The target was an unannotated bacterial protein, or possibly one domain of it.

Target sequence: MIIAFFAQRTRLRTEWPDLTAAAHPDGAIWVAWPKHSGAERGDITEDVLRADLLKTGWVDNKLIAIDETWNALRFAQRKDQRHPRKR

Starting minibinder sequence: SEDYEYYVFEMASEFRKKYKGFYMLLIDDPDKKVEKIVKKFSKKIKVAKEGNTYLIAFKEQKDRKEFLKLLAQ

Backbone model:
């Protein structure tokens, strides 16, 4: 399991390939981002995450509130697209 | 399990509040690969460990990106 914290969409886009390369194919990546109403808000929303990440072969399957200021969305790789280098 | 996930997220919340402005990463280390890389970064990061899970705060995004690249090797 990996949990990565992002406030800015550009940083998410830049680091996402590194996250997917580091994750186990059967593992999960949680993307955490600030709630819209908080002082730490950036330009990431739930819809932004889906728009940017679904096309990479990772699918969201669980949403939580980490605390009063941050959310997290769980992504898992589609089984037919898992990286062959894992074996 | 969900109980462990809630516990981990609670710790992540506290760690994030301690290191506001840092680039945070939380990662499980079942095969000690993360442990080896953490040792290489020891002066560039703030680290807490709970069981086999690392909580890591990077002052700069470039260091988190480099860390992830090493982990992917």
């Amino acid at each position: 399991m990996i949990i990565a914290f992002f406030a800015q969409r550009t940083r998410l886009r830049t680091e996402w390939p590194d996250l997917t390369a580091a994750a186990h194919p059967d593992g999960a990546i949680w993307v955490a981002w600030p709630k819209h109403s908080g002082a730490e808000r950036g330009d990431i929303t739930e819809d932004v995450l889906r728009a940017d990440l679904l096309k990479t072969g990772w699918v969201d399957n669980k949403l939580i509130a980490i605390d009063e200021t941050w959310n997290a969305l769980r992504f898992a790789q589609r089984k037919d697209q898992r990286h062959p280098r894992k074996r | 399990s969900e109980d462990y996930e809630y516990y981990v997220f609670e710790m992540a919340s506290e760690f994030r509040k301690k290191y506001k402005g840092f680039y945070m990463l939380l990662i499980d280390d079942p095969d000690k690969k993360v442990e080896k890389i953490v040792k290489k970064f020891s002066k560039k990061i703030k680290v807490a460990k709970e069981g086999n899970t690392y909580l890591i705060a990077f002052k700069e995004q470039k260091d988190r990106k480099e860390f992830l690249k090493l982990l992917a090797q």

All structures and binding effects described here were predicted by computation, and none was measured experimentally.

## Design 1: L26->I

The mutation L26->I, in the binder's first strand, increased predicted affinity over the starting design. Both residues formed a backbone hydrogen bond with target I3 and rested against it, so the contacts did not explain the gain. Beta-branched isoleucine generally favors strands and may have steadied this pairing. The design became the incumbent.

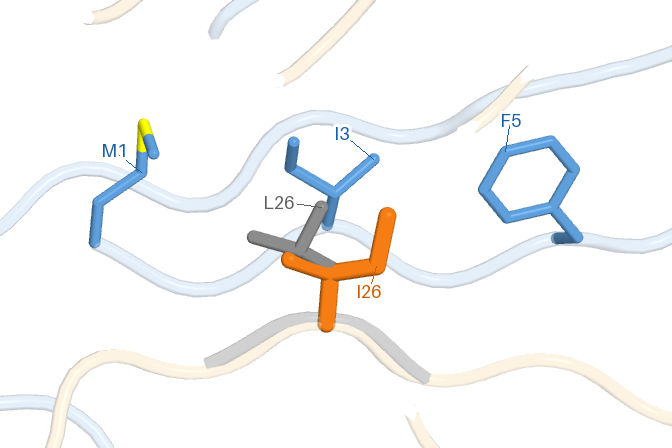
L26->I, with the old side chain in gray, the new one in orange, and target M1, I3 and F5 in blue. Only one of the repeated predictions is pictured each time, with dashes for its possible hydrogen bonds; the text follows the consensus of the predictions, so the two can differ.

## Design 2: P30->Y

With P30->Y in a binder loop, predicted affinity stayed about level. Proline had made no lasting target contact, whereas tyrosine hydrogen-bonded to the backbone of target M1 and lay against target H24. Binder I26 also reached target F5. These added contacts brought no clear benefit, and the mutation was not kept.

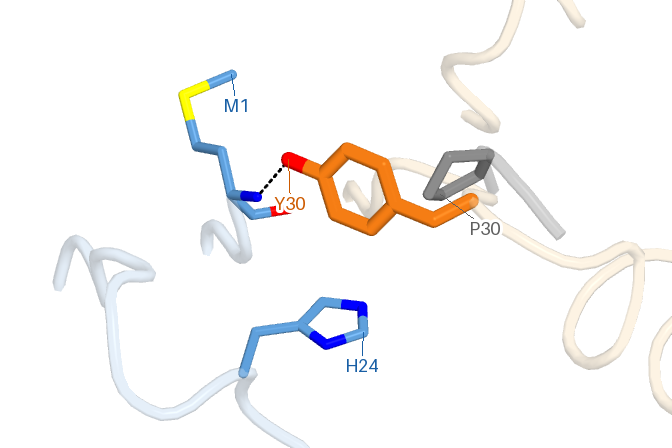
P30->Y with target M1 and H24.

## Design 3: K20->R

The loop mutation K20->R ranked about the same as the incumbent and was dropped. Lysine had no stable partner on the target, and arginine only grazed target E40, consistent with a peripheral position where either positive side chain served.

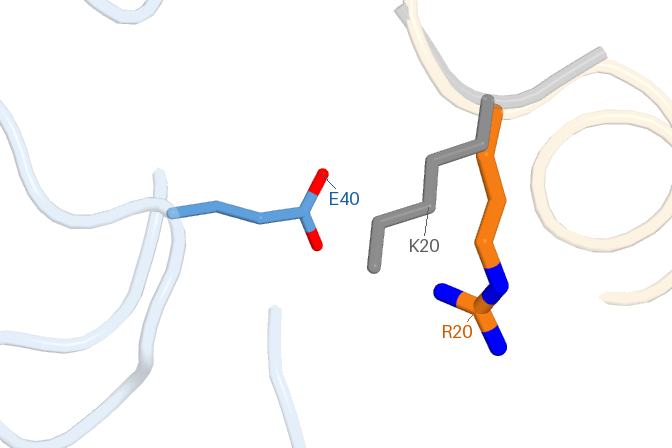
K20->R with target E40.

## Design 4: R16->N + K65->M

Combining R16->N + K65->M, in binder helices 1 and 3, left predicted affinity essentially unchanged. Asparagine still touched target F5 but lost arginine's salt bridges to target E40 and D67, its hydrogen bond to T69 and its contact with W70. Methionine stayed against target T14 and E15 without lysine's hydrogen bond to the T14 backbone or its salt bridge to D18. Binder K69 took up a bridge to target D18, which may have offset part of the loss. Neither mutation was retained.

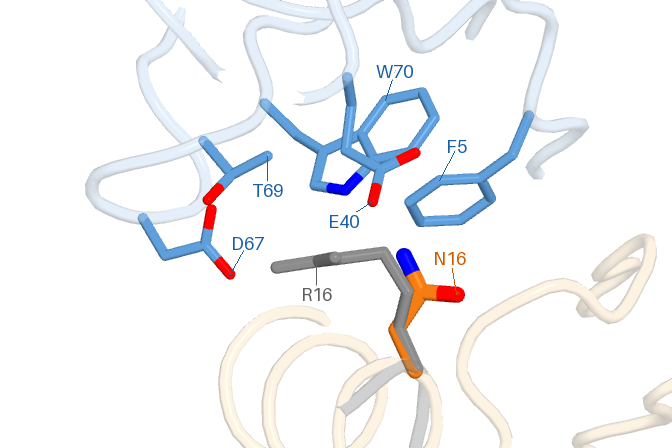
R16->N with target F5, E40, D67, T69 and W70.

## Design 5: M24->L

In the first strand, M24->L performed on a par with the incumbent in silico. Leucine preserved both the backbone hydrogen bond and the packing with target F5, suggesting that either hydrophobic side chain suited this aromatic neighbor. Methionine remained.

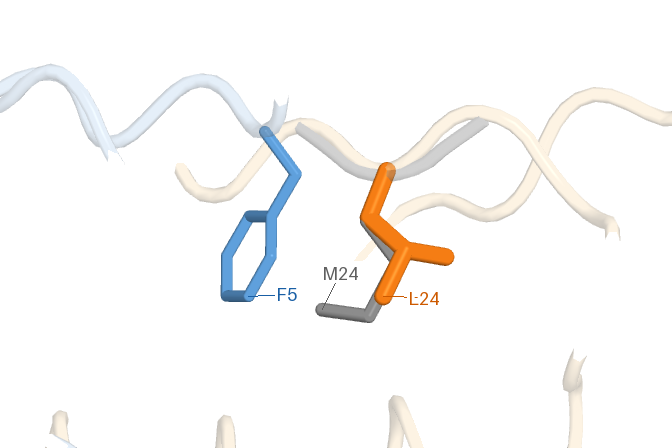
M24->L with target F5.

## Design 6: V8->S + A72->Y

Predicted affinity fell with V8->S + A72->Y, in helices 1 and 3, and the pair was rejected. Valine had rested against target M1, while the smaller, polar serine only skimmed target M1 and I3. Tyrosine kept alanine's contacts with target A21 and A22 and added a hydrogen bond to target D18. Elsewhere, binder E5 engaged target W30 and R74, and binder K17 lost its salt bridge to target E68. Lost hydrophobic packing or the bulk of tyrosine could have been responsible, but neither mutation was tested alone.

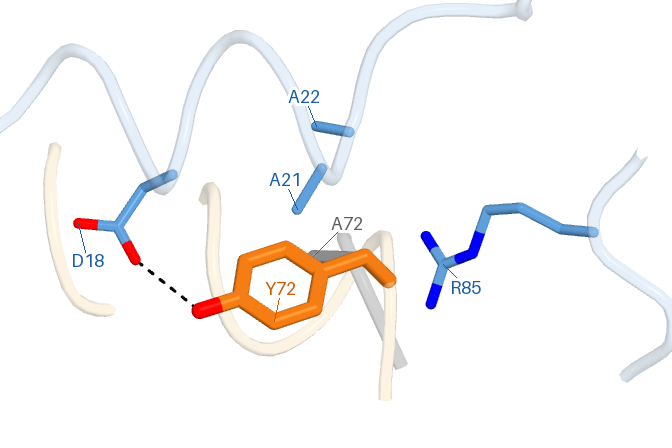
Binder A72->Y with target D18, A21, A22 and R85.

## Design 7: K69->R

The helix 3 mutation K69->R had little effect on the ranking, so the incumbent stood. Lysine had touched target D18, whereas arginine found no consistent partner. That contact therefore appeared to contribute little.

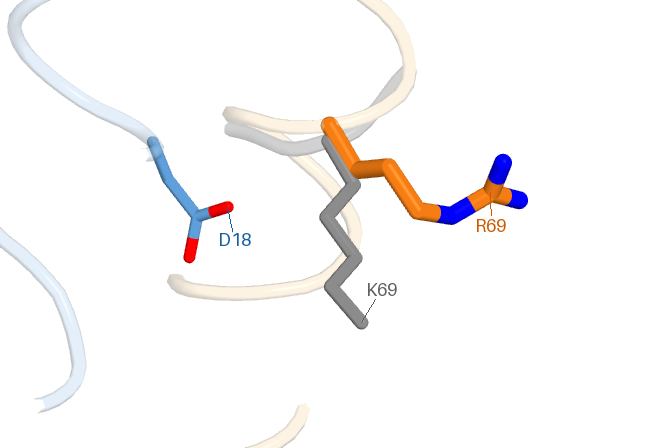
K69->R with target D18.

## Design 8: E2->Q

Near the start of helix 1, E2->Q was expected neither to enhance nor to reduce affinity. Removing the negative charge abolished a salt bridge to target K62 and left only a glancing contact. Surface salt bridges often add little because water competes for the charges, which may have applied here. Glutamate was retained.

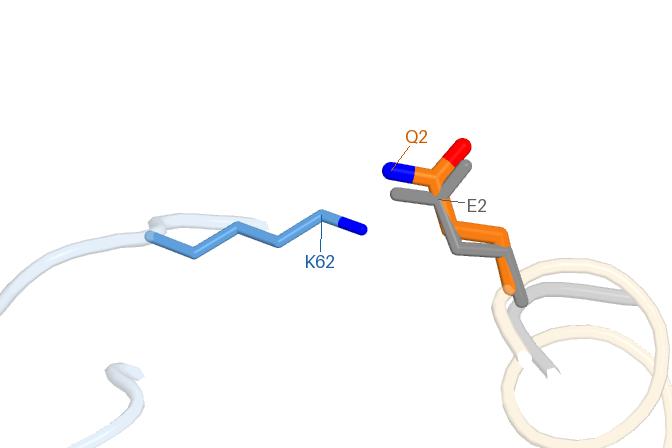
E2->Q with target K62.

## Design 9: E5->Q

One turn along the same helix, E5->Q ranked level with the incumbent and was not adopted. Glutamate had lain against target M1, whereas glutamine lay against target W30, and binder D28 lost one hydrogen bond to the target M1 backbone. A negative charge at binder position 5 seemed dispensable.

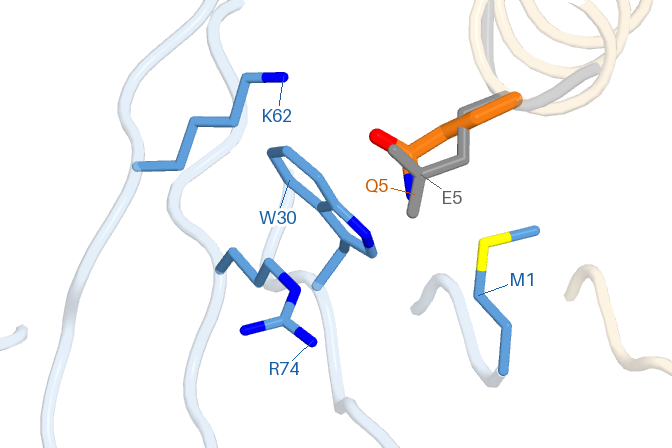
E5->Q with target M1, W30, K62 and R74.

## Design 10: K17->N + K69->A

Predicted affinity held steady with K17->N + K69->A, in helices 1 and 3. Asparagine gave up the salt bridge to target E68, and alanine scarcely reached target D18. Binder R16 also lost its hydrogen bond to target T69, and binder K65 its polar links to target T14 and D18. This again suggested that several polar contacts were expendable. The incumbent was unchanged.

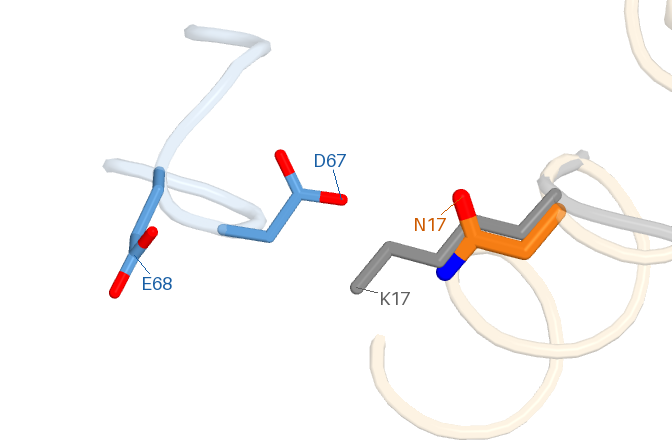
K17->N with target D67 and E68.

## Design 11: R64->L

The design carrying R64->L in helix 3 roughly matched the incumbent and did not replace it. Arginine had hydrogen-bonded to the target F5 backbone, contacted target F6 and formed a salt bridge with target E15. Leucine merely brushed target R11 and E15. Hydrogen bonds from binder R16, M24 and Q61 also disappeared, while binder Y23 gained contact with target R11. The contacts did not explain why these losses were tolerated.

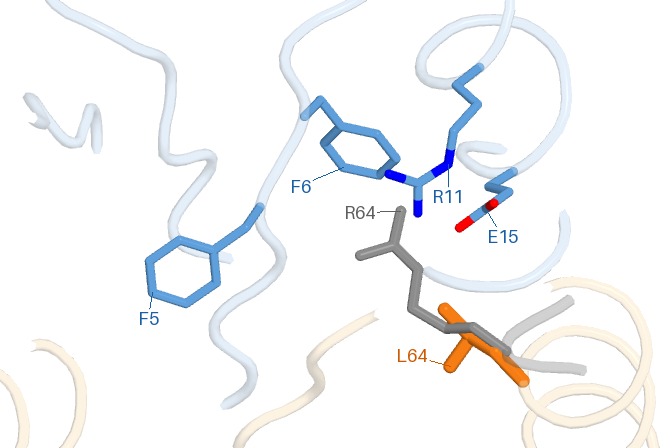
R64->L with target F5, F6, R11 and E15.

## Design 12: L68->K

Predicted affinity decreased sharply with L68->K in helix 3. Leucine had sat against target D18 and L19, while lysine contacted target L19 and E15 and formed a salt bridge with the latter. Binder M24 lost its backbone hydrogen bond to target F5, and binder K65 lost its hold on target T14. Placing a charge against hydrophobic surface probably cost more than the new bridge returned. Leucine was kept.

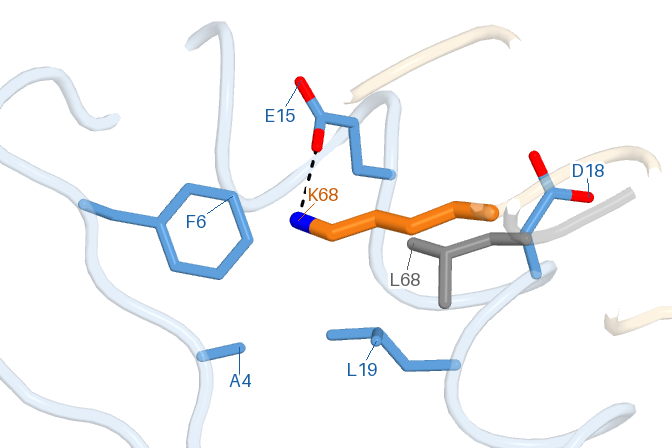
L68->K with target A4, F6, E15, D18 and L19.

## Design 13: A12->L + R16->F

The helix 1 pair A12->L + R16->F ranked far worse and was discarded. Leucine, like alanine, made only marginal target contact. Phenylalanine stayed against target F5 but lost arginine's interactions with target E40, D67, T69 and W70. Binder S13 and K17 also disengaged from target D67 and E68, although binder E5 and Y6 gained polar contacts. Design 4 had tolerated the loss of R16, so the missing salt bridges alone were an unlikely explanation. Two bulky hydrophobic residues a turn apart may have shifted the helix, but their effects were not separated.

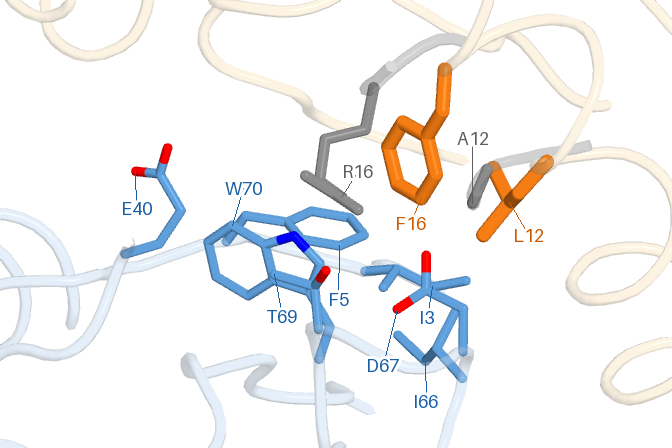
A12->L + R16->F with target I3, F5, E40, I66, D67, T69 and W70.

## Design 14: A12->V + L25->Q

No clear change in predicted affinity followed A12->V + L25->Q, in helix 1 and the first strand. Valine lightly touched target I3, F5 and I66, and glutamine traded leucine's contact with target A4 for a hydrogen bond to the target I3 backbone. Binder E5 engaged target W30 and R74, while binder S13 and R16 lost links to target D67 and T69, respectively. Gains and losses may have balanced, and neither mutation was carried forward.

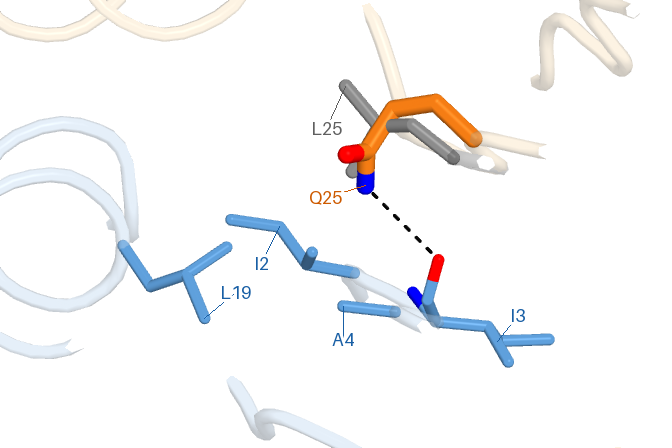
L25->Q with target I2, I3, A4 and L19.

## Design 15: D28->Y

The first-strand mutation D28->Y underperformed in silico and was rejected. Tyrosine preserved backbone pairing and packing with target M1 but lost aspartate's additional hydrogen bond to that residue's backbone. Binder V8 and I27 lost contact with target M1 and I2, respectively, although binder I26 gained target F5. Because the same hydrogen bond had vanished without penalty in design 9, disruption of nearby packing by the large ring seemed the likelier cause.

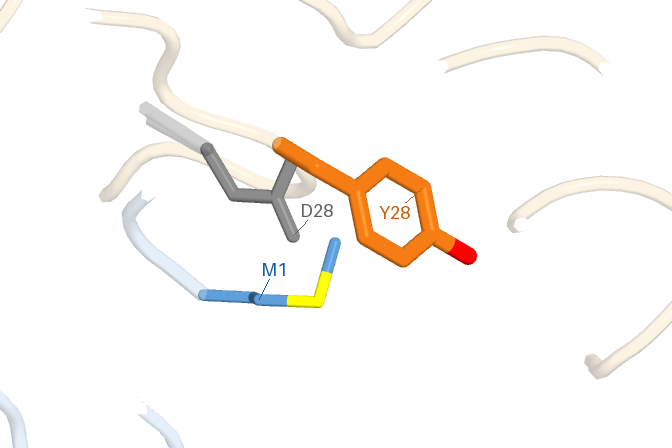
D28->Y with target M1.

## Design 16: Q61->P + L71->V

Predicted affinity rose with Q61->P + L71->V, both in helix 3, and this design became the incumbent. Proline stayed against target R11 but gave up glutamine's hydrogen bonds to target R11 and E15. Valine touched target A22, as leucine had. The contacts did not account for the gain. Proline may have stiffened the beginning of the helix, or valine may have fitted better, but neither could be credited alone.

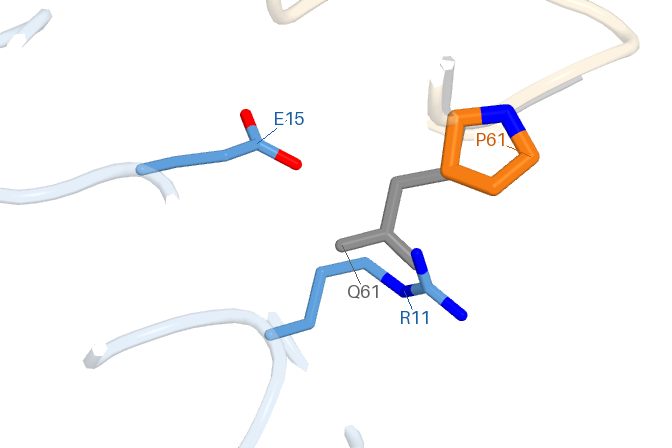
Q61->P with target R11 and E15.

## The final design and the target's preferences

The best design carried L26->I + Q61->P + L71->V. It ranked far better than the starting design, and its interface was predicted with confidence.

Final sequence: SEDYEYYVFEMASEFRKKYKGFYMLIIDDPDKKVEKIVKKFSKKIKVAKEGNTYLIAFKEPKDRKEFLKLVAQ

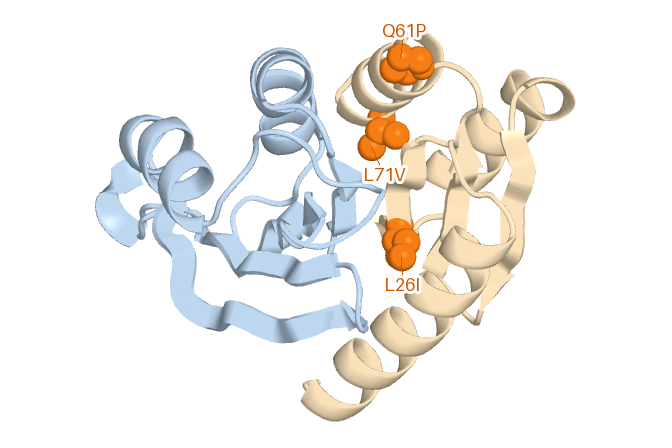
The final complex, with the target in pale blue, the binder in pale orange, and side chains that differ from the start as orange spheres.

The predictions favored a binder whose strand, at positions 24 to 28, paired with the backbone of target M1, I3 and F5, supported by two helices. In that strand, isoleucine was preferred to leucine at 26, methionine or leucine served at 24, and compact aspartate was preferred to tyrosine at 28. Helix 1 placed hydrophobic V8 against target M1 and aromatic F9, which was never varied, against target I3, W30, I64, I66 and A72. In helix 3, the predictions favored hydrophobic leucine at 68 beside target L19, along with the pair of proline at 61 and valine at 71.

Charged binder residues at 2, 5, 16, 17, 64, 65 and 69 could each be replaced in at least one design without a clear predicted cost, and added polar contacts did not reliably help. The predictions argued most strongly against lysine at 68 and against leucine at 12 combined with phenylalanine at 16. They also disfavored tyrosine at 28, and serine at 8 combined with tyrosine at 72.